# Fitting an antibody to a Trichinella Pol protein

The target is a segment of a retrovirus-related Pol polyprotein from a Trichinella transposon. Its site spans several strands and their adjoining loops, where acidic side chains lie beside hydrophobic ones.

Target sequence: MAAVYPLQRVGMDILGPLEKTPSGNRYVLVLTDYFTKWTAAFPLANMEASTVAKVLVEKYIAYFGAPDYLHSDQGRSFEASVVLEMCRLFGIKKT

Starting antibody Fv, with heavy-chain and light-chain variable domains: VH: EVQLQQSGPVLVKPGASVKISCKASGYTFTSNNMHWVRQSNGKSLEWIGRIGPSNGRTSYKHNFKDKASLTVDKSSSTAYMELHSLTSEDSAVYYCARHSSSYWGQGTTLTVSS VL: QAVVTQESALTTSPGETVTLTCRSSTGAVADNYVANWVQEKPDHLFTGLIAGTSNRYPGVPARFSGSLIGDKAALTITGAQTEDEAIYFCALFTAFHAVFGGGTKLTVL

The predicted pose of the binder on its target:
Amino acid sequence: MAAVYPLQRVGMDILGPLEKTPSGNRYVLVLTDYFTKWTAAFPLANMEASTVAKVLVEKYIAYFGAPDYLHSDQGRSFEASVVLEMCRLFGIKKT
Amino acid sequence: EVQLQQSGPVLVKPGASVKISCKASGYTFTSNNMHWVRQSNGKSLEWIGRIGPSNGRTSYKHNFKDKASLTVDKSSSTAYMELHSLTSEDSAVYYCARHSSSYWGQGTTLTVSS
Amino acid sequence: QAVVTQESALTTSPGETVTLTCRSSTGAVADNYVANWVQEKPDHLFTGLIAGTSNRYPGVPARFSGSLIGDKAALTITGAQTEDEAIYFCALFTAFHAVFGGGTKLTVL
Repeated sequence: MAAVYPLQRVGMDILGPLEKTPSGNRYVLVLTDYFTKWTAAFPLANMEASTVAKVLVEKYIAYFGAPDYLHSDQGRSFEASVVLEMCRLFGIKKT
Repeated sequence: EVQLQQSGPVLVKPGASVKISCKASGYTFTSNNMHWVRQSNGKSLEWIGRIGPSNGRTSYKHNFKDKASLTVDKSSSTAYMELHSLTSEDSAVYYCARHSSSYWGQGTTLTVSS
Repeated sequence: QAVVTQESALTTSPGETVTLTCRSSTGAVADNYVANWVQEKPDHLFTGLIAGTSNRYPGVPARFSGSLIGDKAALTITGAQTEDEAIYFCALFTAFHAVFGGGTKLTVL
């Protein structure tokens, strides 16, 4: 599906496992805006939805804003879990 | 431990279709994306696409969108790539590779010859 | 569509430090891509070295390191060994696509 403006659709991918860093990270979160093609990468300790959500909020959303949609090859269950964890982090009650 | 075992070499005529398999073992098949790459006789590598094995979601390089079809069979931990409308320019060695890992399949040689 | 350029060939000697580079036609690697590095040895033996631009795969010797130098991704071999003679490919990834470079043939004499 095509994107027609920035932060409409952001793809995410997770690389790893890699050699553990001194900070304990073994994975890399890759985020790409489908419209701009801008790509950012962030270290992760694990592939859990809560870990991904924390990094996404603190390292990506804080600087660029929240995307309308997140897509990953991990599937819709994982995508939904990341969204729920983001809502928990912001104190947003899911309705 | 981790192994990616590909199907054997294939010789076909122009216009044919072929299906290459990649059987994974030694890890949880649905936890990693499977990538497909080809190497032409000029030693260049070309990324073809990838598939998420849990949901079947695919991404393709633009020029392979009509050439390749990626699928998985979760019950057999096997990824497949079907290649269509083959020409001699498609002759290459085709690899599956577990996403972000050091593990590649052994390669499948495809020869398209009249 | 991006074109990814690598040196076609480099020669080094055992014990020397050598740096291979990887450039994208579409802009700086740091802003547009994550770089992965793969080694090809004879009989089509492919081994992943670096992912996420700077992170080694488990078991890869510490002499291999990945970095960014200016607009390029770089693979540095610190203290090259004779068994490092190989072809080295970079792959520039986004969350949904990848593009490989043409490969660098490294000779160690």

Numbering runs sequentially along each chain and follows no antibody scheme. All structures and outcomes here are computed, not measured.

## The target's acidic patch

Light-chain F93, in the CDR-L3 loop, only grazes target T39. Does F93R improve predicted binding?

Prediction: Yes, it is an improvement, and this design becomes the current lead. Arginine forms a salt bridge with target D13. Heavy-chain H99 gains a hydrogen bond to the target's I14 backbone, while heavy-chain N33 loses its bond to D13. A polar side chain probably suits this acidic neighbourhood better than an aromatic ring.

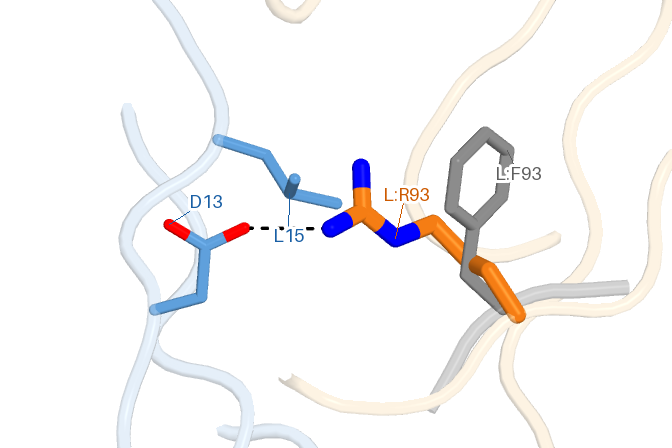
Light-chain F93R near target D13 and L15, with the old side chain gray, the new one orange and target residues blue. Each close-up shows one of several predicted models, with close polar atoms joined by dashes; some don't hold up in repeat predictions, and the text doesn't count them.

Heavy-chain R57, in CDR-H2, forms a salt bridge with target E79 and a hydrogen bond to the S72 backbone. Where does R57E stand relative to the current lead?

Prediction: Level with it, so the lead stays. Glutamate hydrogen-bonds to target H71 but sits near the like charge of D73. Tolerance of this reversal suggests that the original salt bridge contributes little.

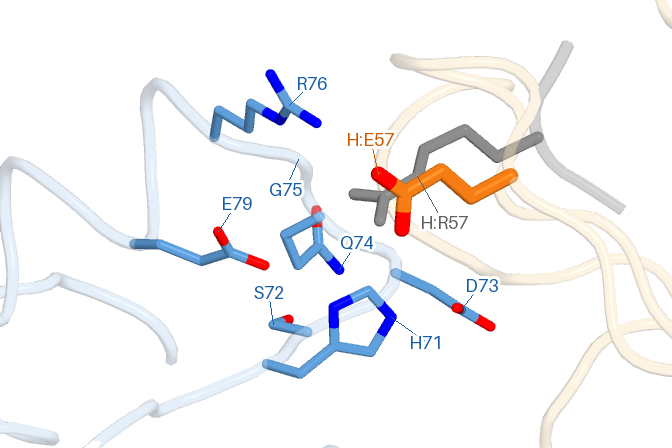
Heavy-chain R57E with target H71, S72, D73 and E79.

Heavy-chain H99, in CDR-H3, hydrogen-bonds to target D13 and the I14 backbone. Would you expect H99K to help the antibody engage?

Prediction: No, engagement seems unaffected, and histidine stays. Lysine keeps the backbone bond and forms a salt bridge with D13, apparently trading one polar contact for another of similar worth.

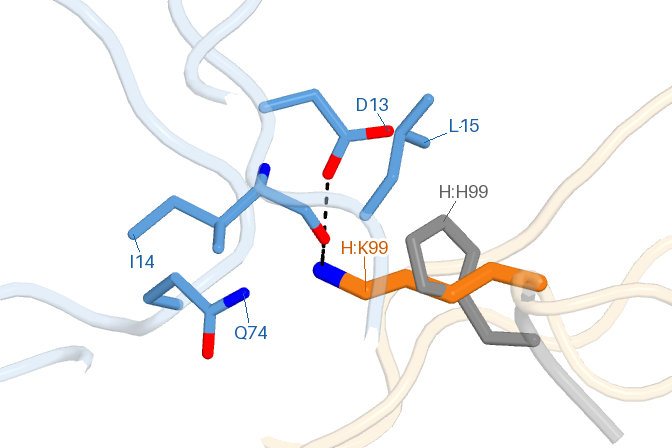
Heavy-chain H99K beside target D13, I14 and L15.

## The hydrophobic face of the strands

Light-chain N36, in CDR-L1, makes only marginal contact with target L15. Does N36Y represent an improvement?

Prediction: No, it is a regression and is dropped. Tyrosine finds no stable contact with the target. The ring may be hard to accommodate, though the contacts alone do not explain the loss.

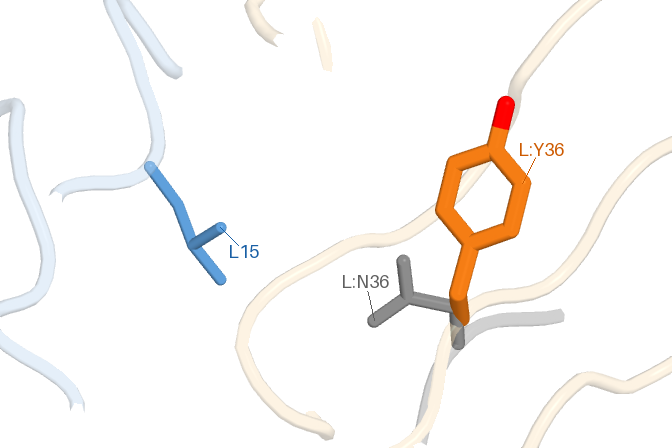
Light-chain N36Y with target L15.

Light-chain V34, in the same loop, rests against target V30. Where does V34Y place the design?

Prediction: Far behind the current lead, so valine stays. The antibody can no longer be placed reliably on the target. A plausible inference is that a space suited to valine cannot hold tyrosine.

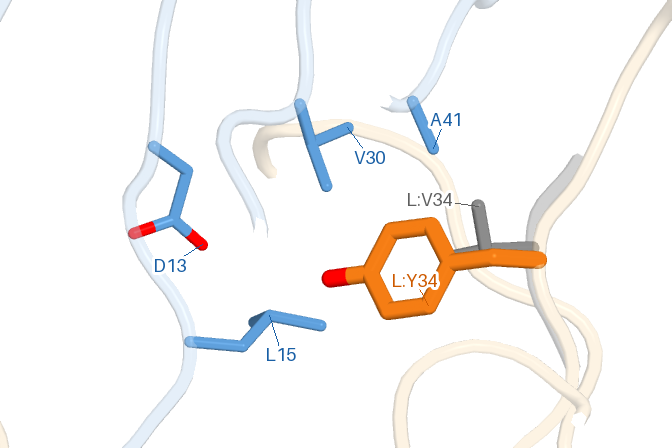
Light-chain V34Y with target D13, L15, V30 and A41.

## The target's stretch from G11 to T21

Light-chain R56, in CDR-L2, lies against target E19, making a salt bridge and a backbone-to-backbone hydrogen bond. Would you expect R56D to help?

Prediction: No, engagement looks much the same, and the lead is unchanged. Aspartate retains only the backbone bond, which suggests that side-chain charge matters little here.

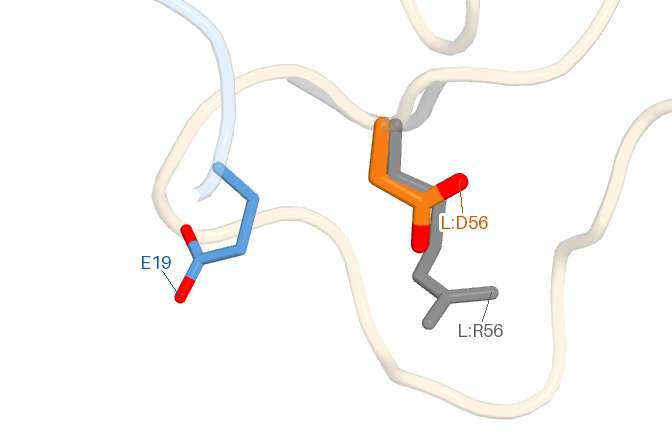
Light-chain R56D beside target E19.

Heavy-chain H99 still bonds to target D13 and the I14 backbone. Does H99N improve modelled binding?

Prediction: No, it is neither better nor worse, and it is not adopted. Asparagine bonds to the target's G16 backbone as heavy-chain S100 loses that bond. Heavy-chain N33 regains D13, and light-chain A51 loses its packing against target L18. These exchanges may roughly cancel.

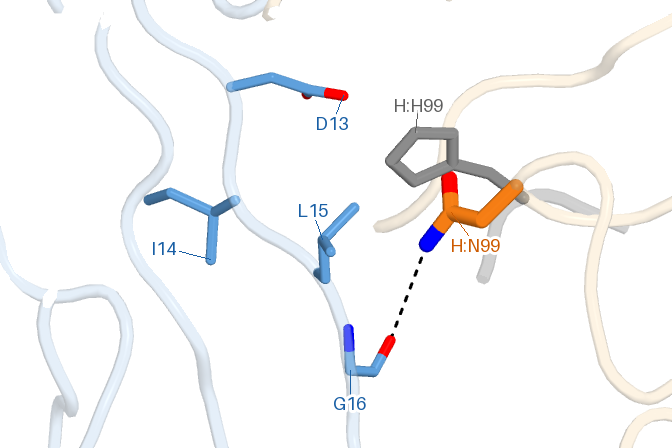
Heavy-chain H99N with target D13, I14, L15 and G16.

Light-chain A95, in CDR-L3, nestles against target G11 and M12, and its backbone hydrogen-bonds to T32. How does A95K compare with the current lead?

Prediction: It falls far behind and is discarded. No dependable arrangement of the complex emerges. Alanine's methyl group probably occupies a tight spot with no room for a long, charged side chain.

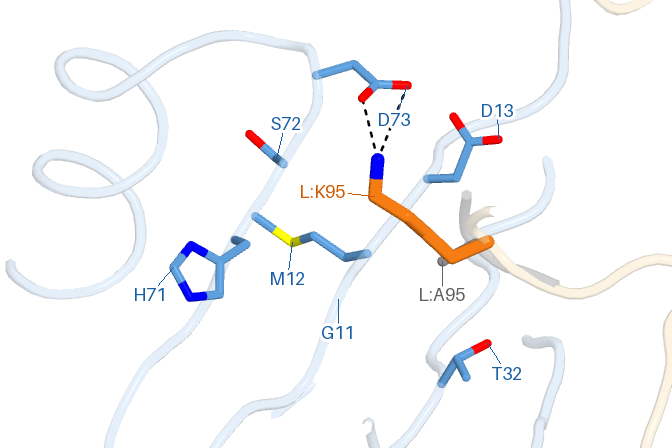
Light-chain A95K with target G11, M12, D13 and T32.

Light-chain N55, in CDR-L2, touches target L18. Would you expect N55M to aid engagement?

Prediction: Yes, it should help, and N55M joins F93R in the current lead. Methionine reaches target L18, T21, R26 and V28, so its flexible, nonpolar side chain likely covers this surface more fully. Elsewhere, light-chain N32 gains a bond to the target's K37 backbone, and heavy-chain H99 exchanges its bonds to target D13 and I14 for one to the G16 backbone.

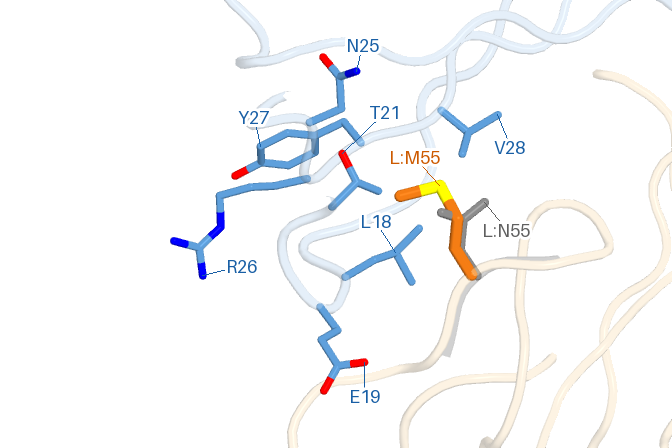
Light-chain N55M with target L18, T21, R26 and V28.

## Light-chain loops over the strands

Light-chain R93 holds its salt bridge to target D13. Is R93N an improvement in computed binding?

Prediction: No, the two are about equal, and arginine stays. Asparagine merely brushes target T39, but heavy-chain R50 picks up a salt bridge to D13. That may compensate, and it suggests that the earlier gain at this position owes something to removing phenylalanine.

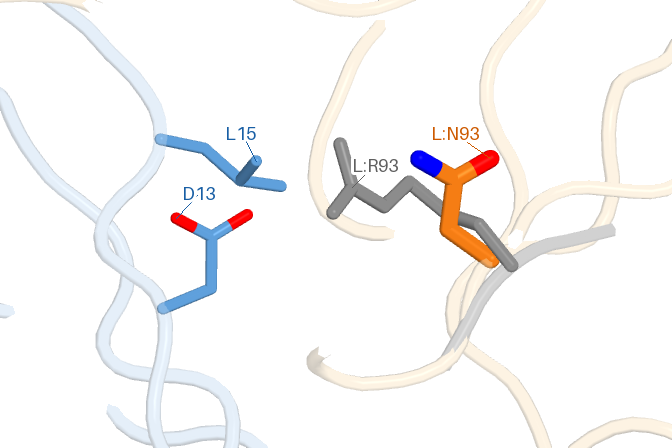
Light-chain R93N near target D13 and L15.

Next door, light-chain T94 sits against target T32. Where does T94A stand?

Prediction: Ahead, and it is carried into the current lead. Alanine keeps the T32 contact. Light-chain A95 gains target G11 and loses V30, while light-chain F96 gains contact with target M1 and a bond from its own backbone to target Y34. Removing threonine's hydroxyl or its branching near the backbone may let the loop settle more favorably.

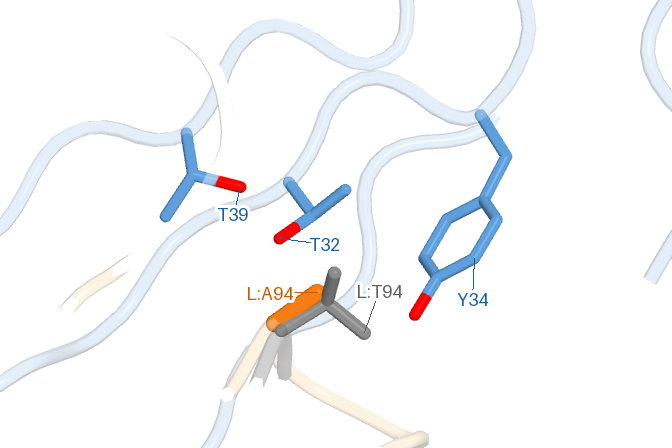
Light-chain T94A with target T32, Y34 and T39.

Light-chain Y33, in CDR-L1, scarcely reaches target T39. Would you expect Y33R to help the antibody engage?

Prediction: No, it should hinder engagement severely, so tyrosine stays. Arginine bonds to the target's K37 backbone, but light-chain N32 loses its own bond there, and light-chain D31 loses its backbone pairing with target T39. Tyrosine may support the loop's shape despite making little direct contact.

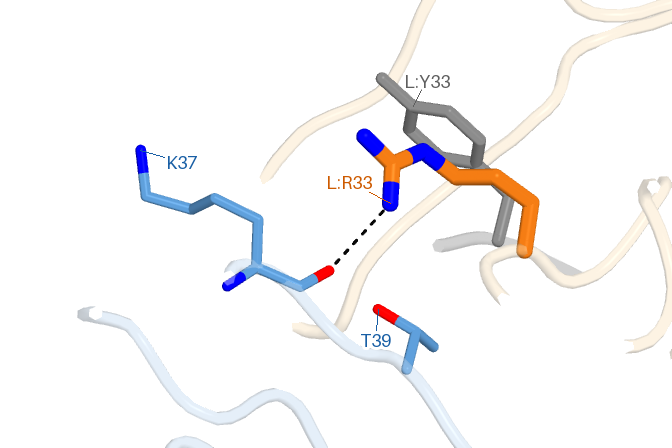
Light-chain Y33R beside target K37 and T39.

Light-chain R93 remains paired with target D13. Does R93W improve predicted binding?

Prediction: No, it is a large regression and is rejected. Tryptophan makes no lasting target contact. Heavy-chain H99 recovers its bonds to target D13 and I14, but heavy-chain N55 loses contacts with target S72 and D73. Together with the phenylalanine and asparagine results, this suggests that a bulky aromatic fits poorly beside D13.

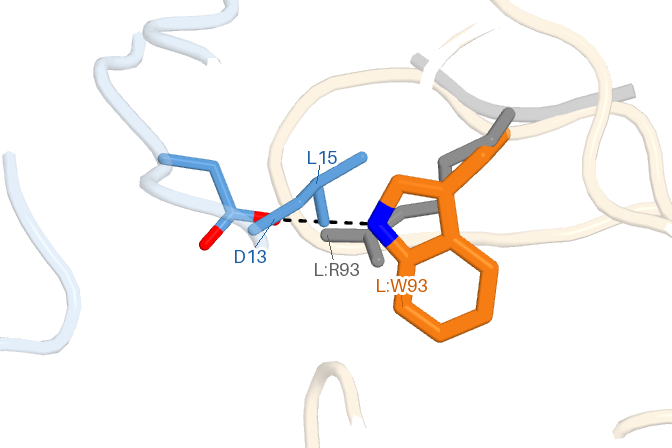
Light-chain R93W near target D13 and L15.

## Around target L18, T32 and L15

Light-chain A51, a framework residue, leans on target L18. Where does A51G stand against the current lead?

Prediction: Behind it, so alanine is kept. Glycine hardly reaches L18, although light-chain V34 regains contact with target V30. Losing the methyl group probably costs hydrophobic packing and may loosen the backbone.

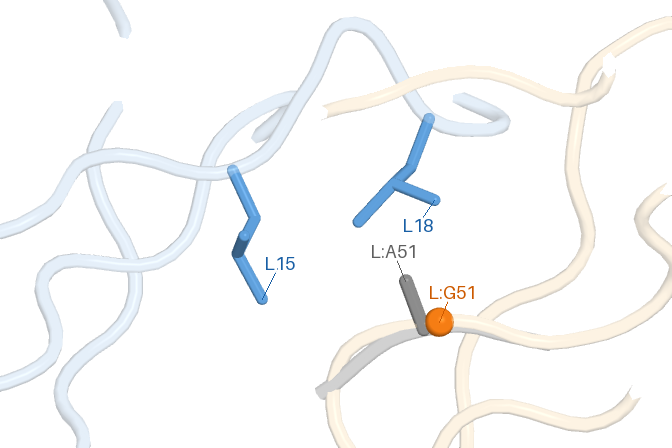
Light-chain A51G with target L15 and L18.

Light-chain A94 contacts target T32. Would you expect A94L to help?

Prediction: No, engagement appears unchanged, and alanine remains. Leucine touches both T32 and Y34 of the target without a net benefit. Since a larger residue fits, threonine's drawback is more likely its polarity or branching than its size.

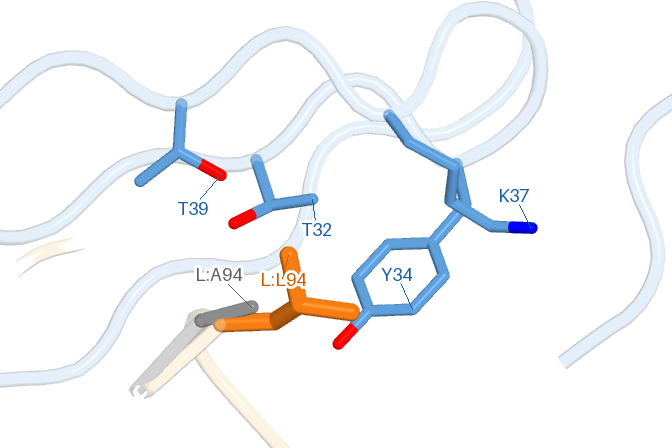
Light-chain A94L with target T32, Y34, K37 and T39.

Heavy-chain H99 now rests against target L15. Does H99N represent an improvement in this altered setting?

Prediction: No, it is again neither better nor worse, and the lead stands. This time asparagine hydrogen-bonds to target D13. The position seems able to switch among nearby partners at little cost.

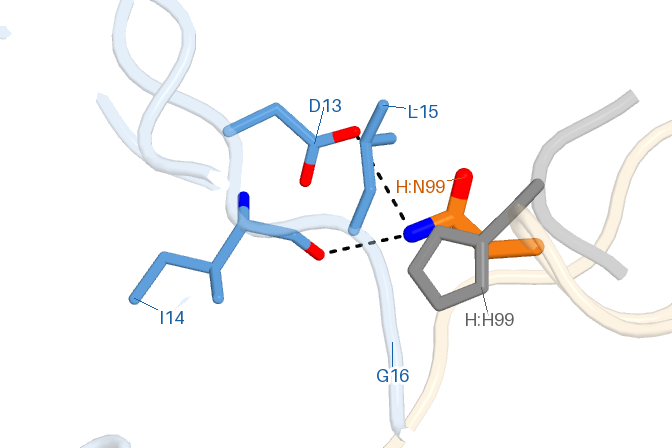
Heavy-chain H99N alongside target D13, I14, L15 and G16.

## The whole interface

The best design carries three light-chain substitutions: N55M, F93R and T94A. It is predicted to bind far better than the starting antibody, and its interface is modelled with confidence.

Final sequence: VH: EVQLQQSGPVLVKPGASVKISCKASGYTFTSNNMHWVRQSNGKSLEWIGRIGPSNGRTSYKHNFKDKASLTVDKSSSTAYMELHSLTSEDSAVYYCARHSSSYWGQGTTLTVSS VL: QAVVTQESALTTSPGETVTLTCRSSTGAVADNYVANWVQEKPDHLFTGLIAGTSMRYPGVPARFSGSLIGDKAALTITGAQTEDEAIYFCALRAAFHAVFGGGTKLTVL

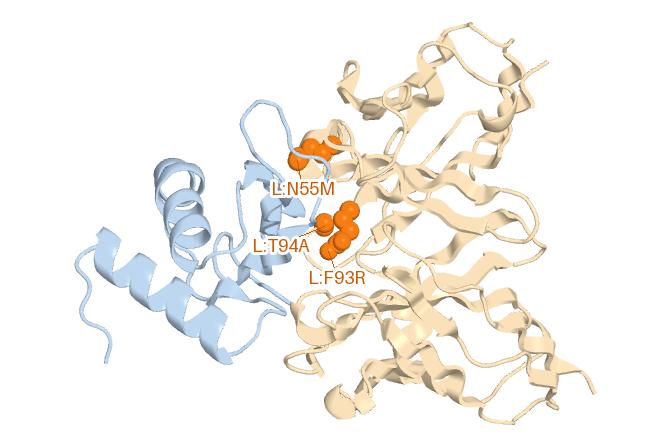
The final complex, with the target pale blue, the antibody pale orange and the side chains that differ from the start as orange spheres.

The predictions favor an interface carried largely by the light chain. Around target L18, they prefer nonpolar packing from light-chain A51 and M55, alongside Y57 and P58. Near target D13, they favor a polar residue at light-chain 93, where arginine supplies a salt bridge but asparagine does about as well. Against the strands, they favor alanine or leucine at light-chain 94 and the compact side chains of light-chain A95 and V34. They also favor keeping light-chain Y33, perhaps to support its neighbours' bonds to target K37 and T39.

Heavy-chain N33, R50 and N55 supply polar contacts around target D73, though no substitution tests them. Heavy-chain 57 and 99 and light-chain 56 tolerate the polar or charged replacements tried, without gain.

What the predictions disfavor lies in the light chain: aromatic bulk at 34, 36 or 93, lysine at 95, arginine at 33 and glycine at 51.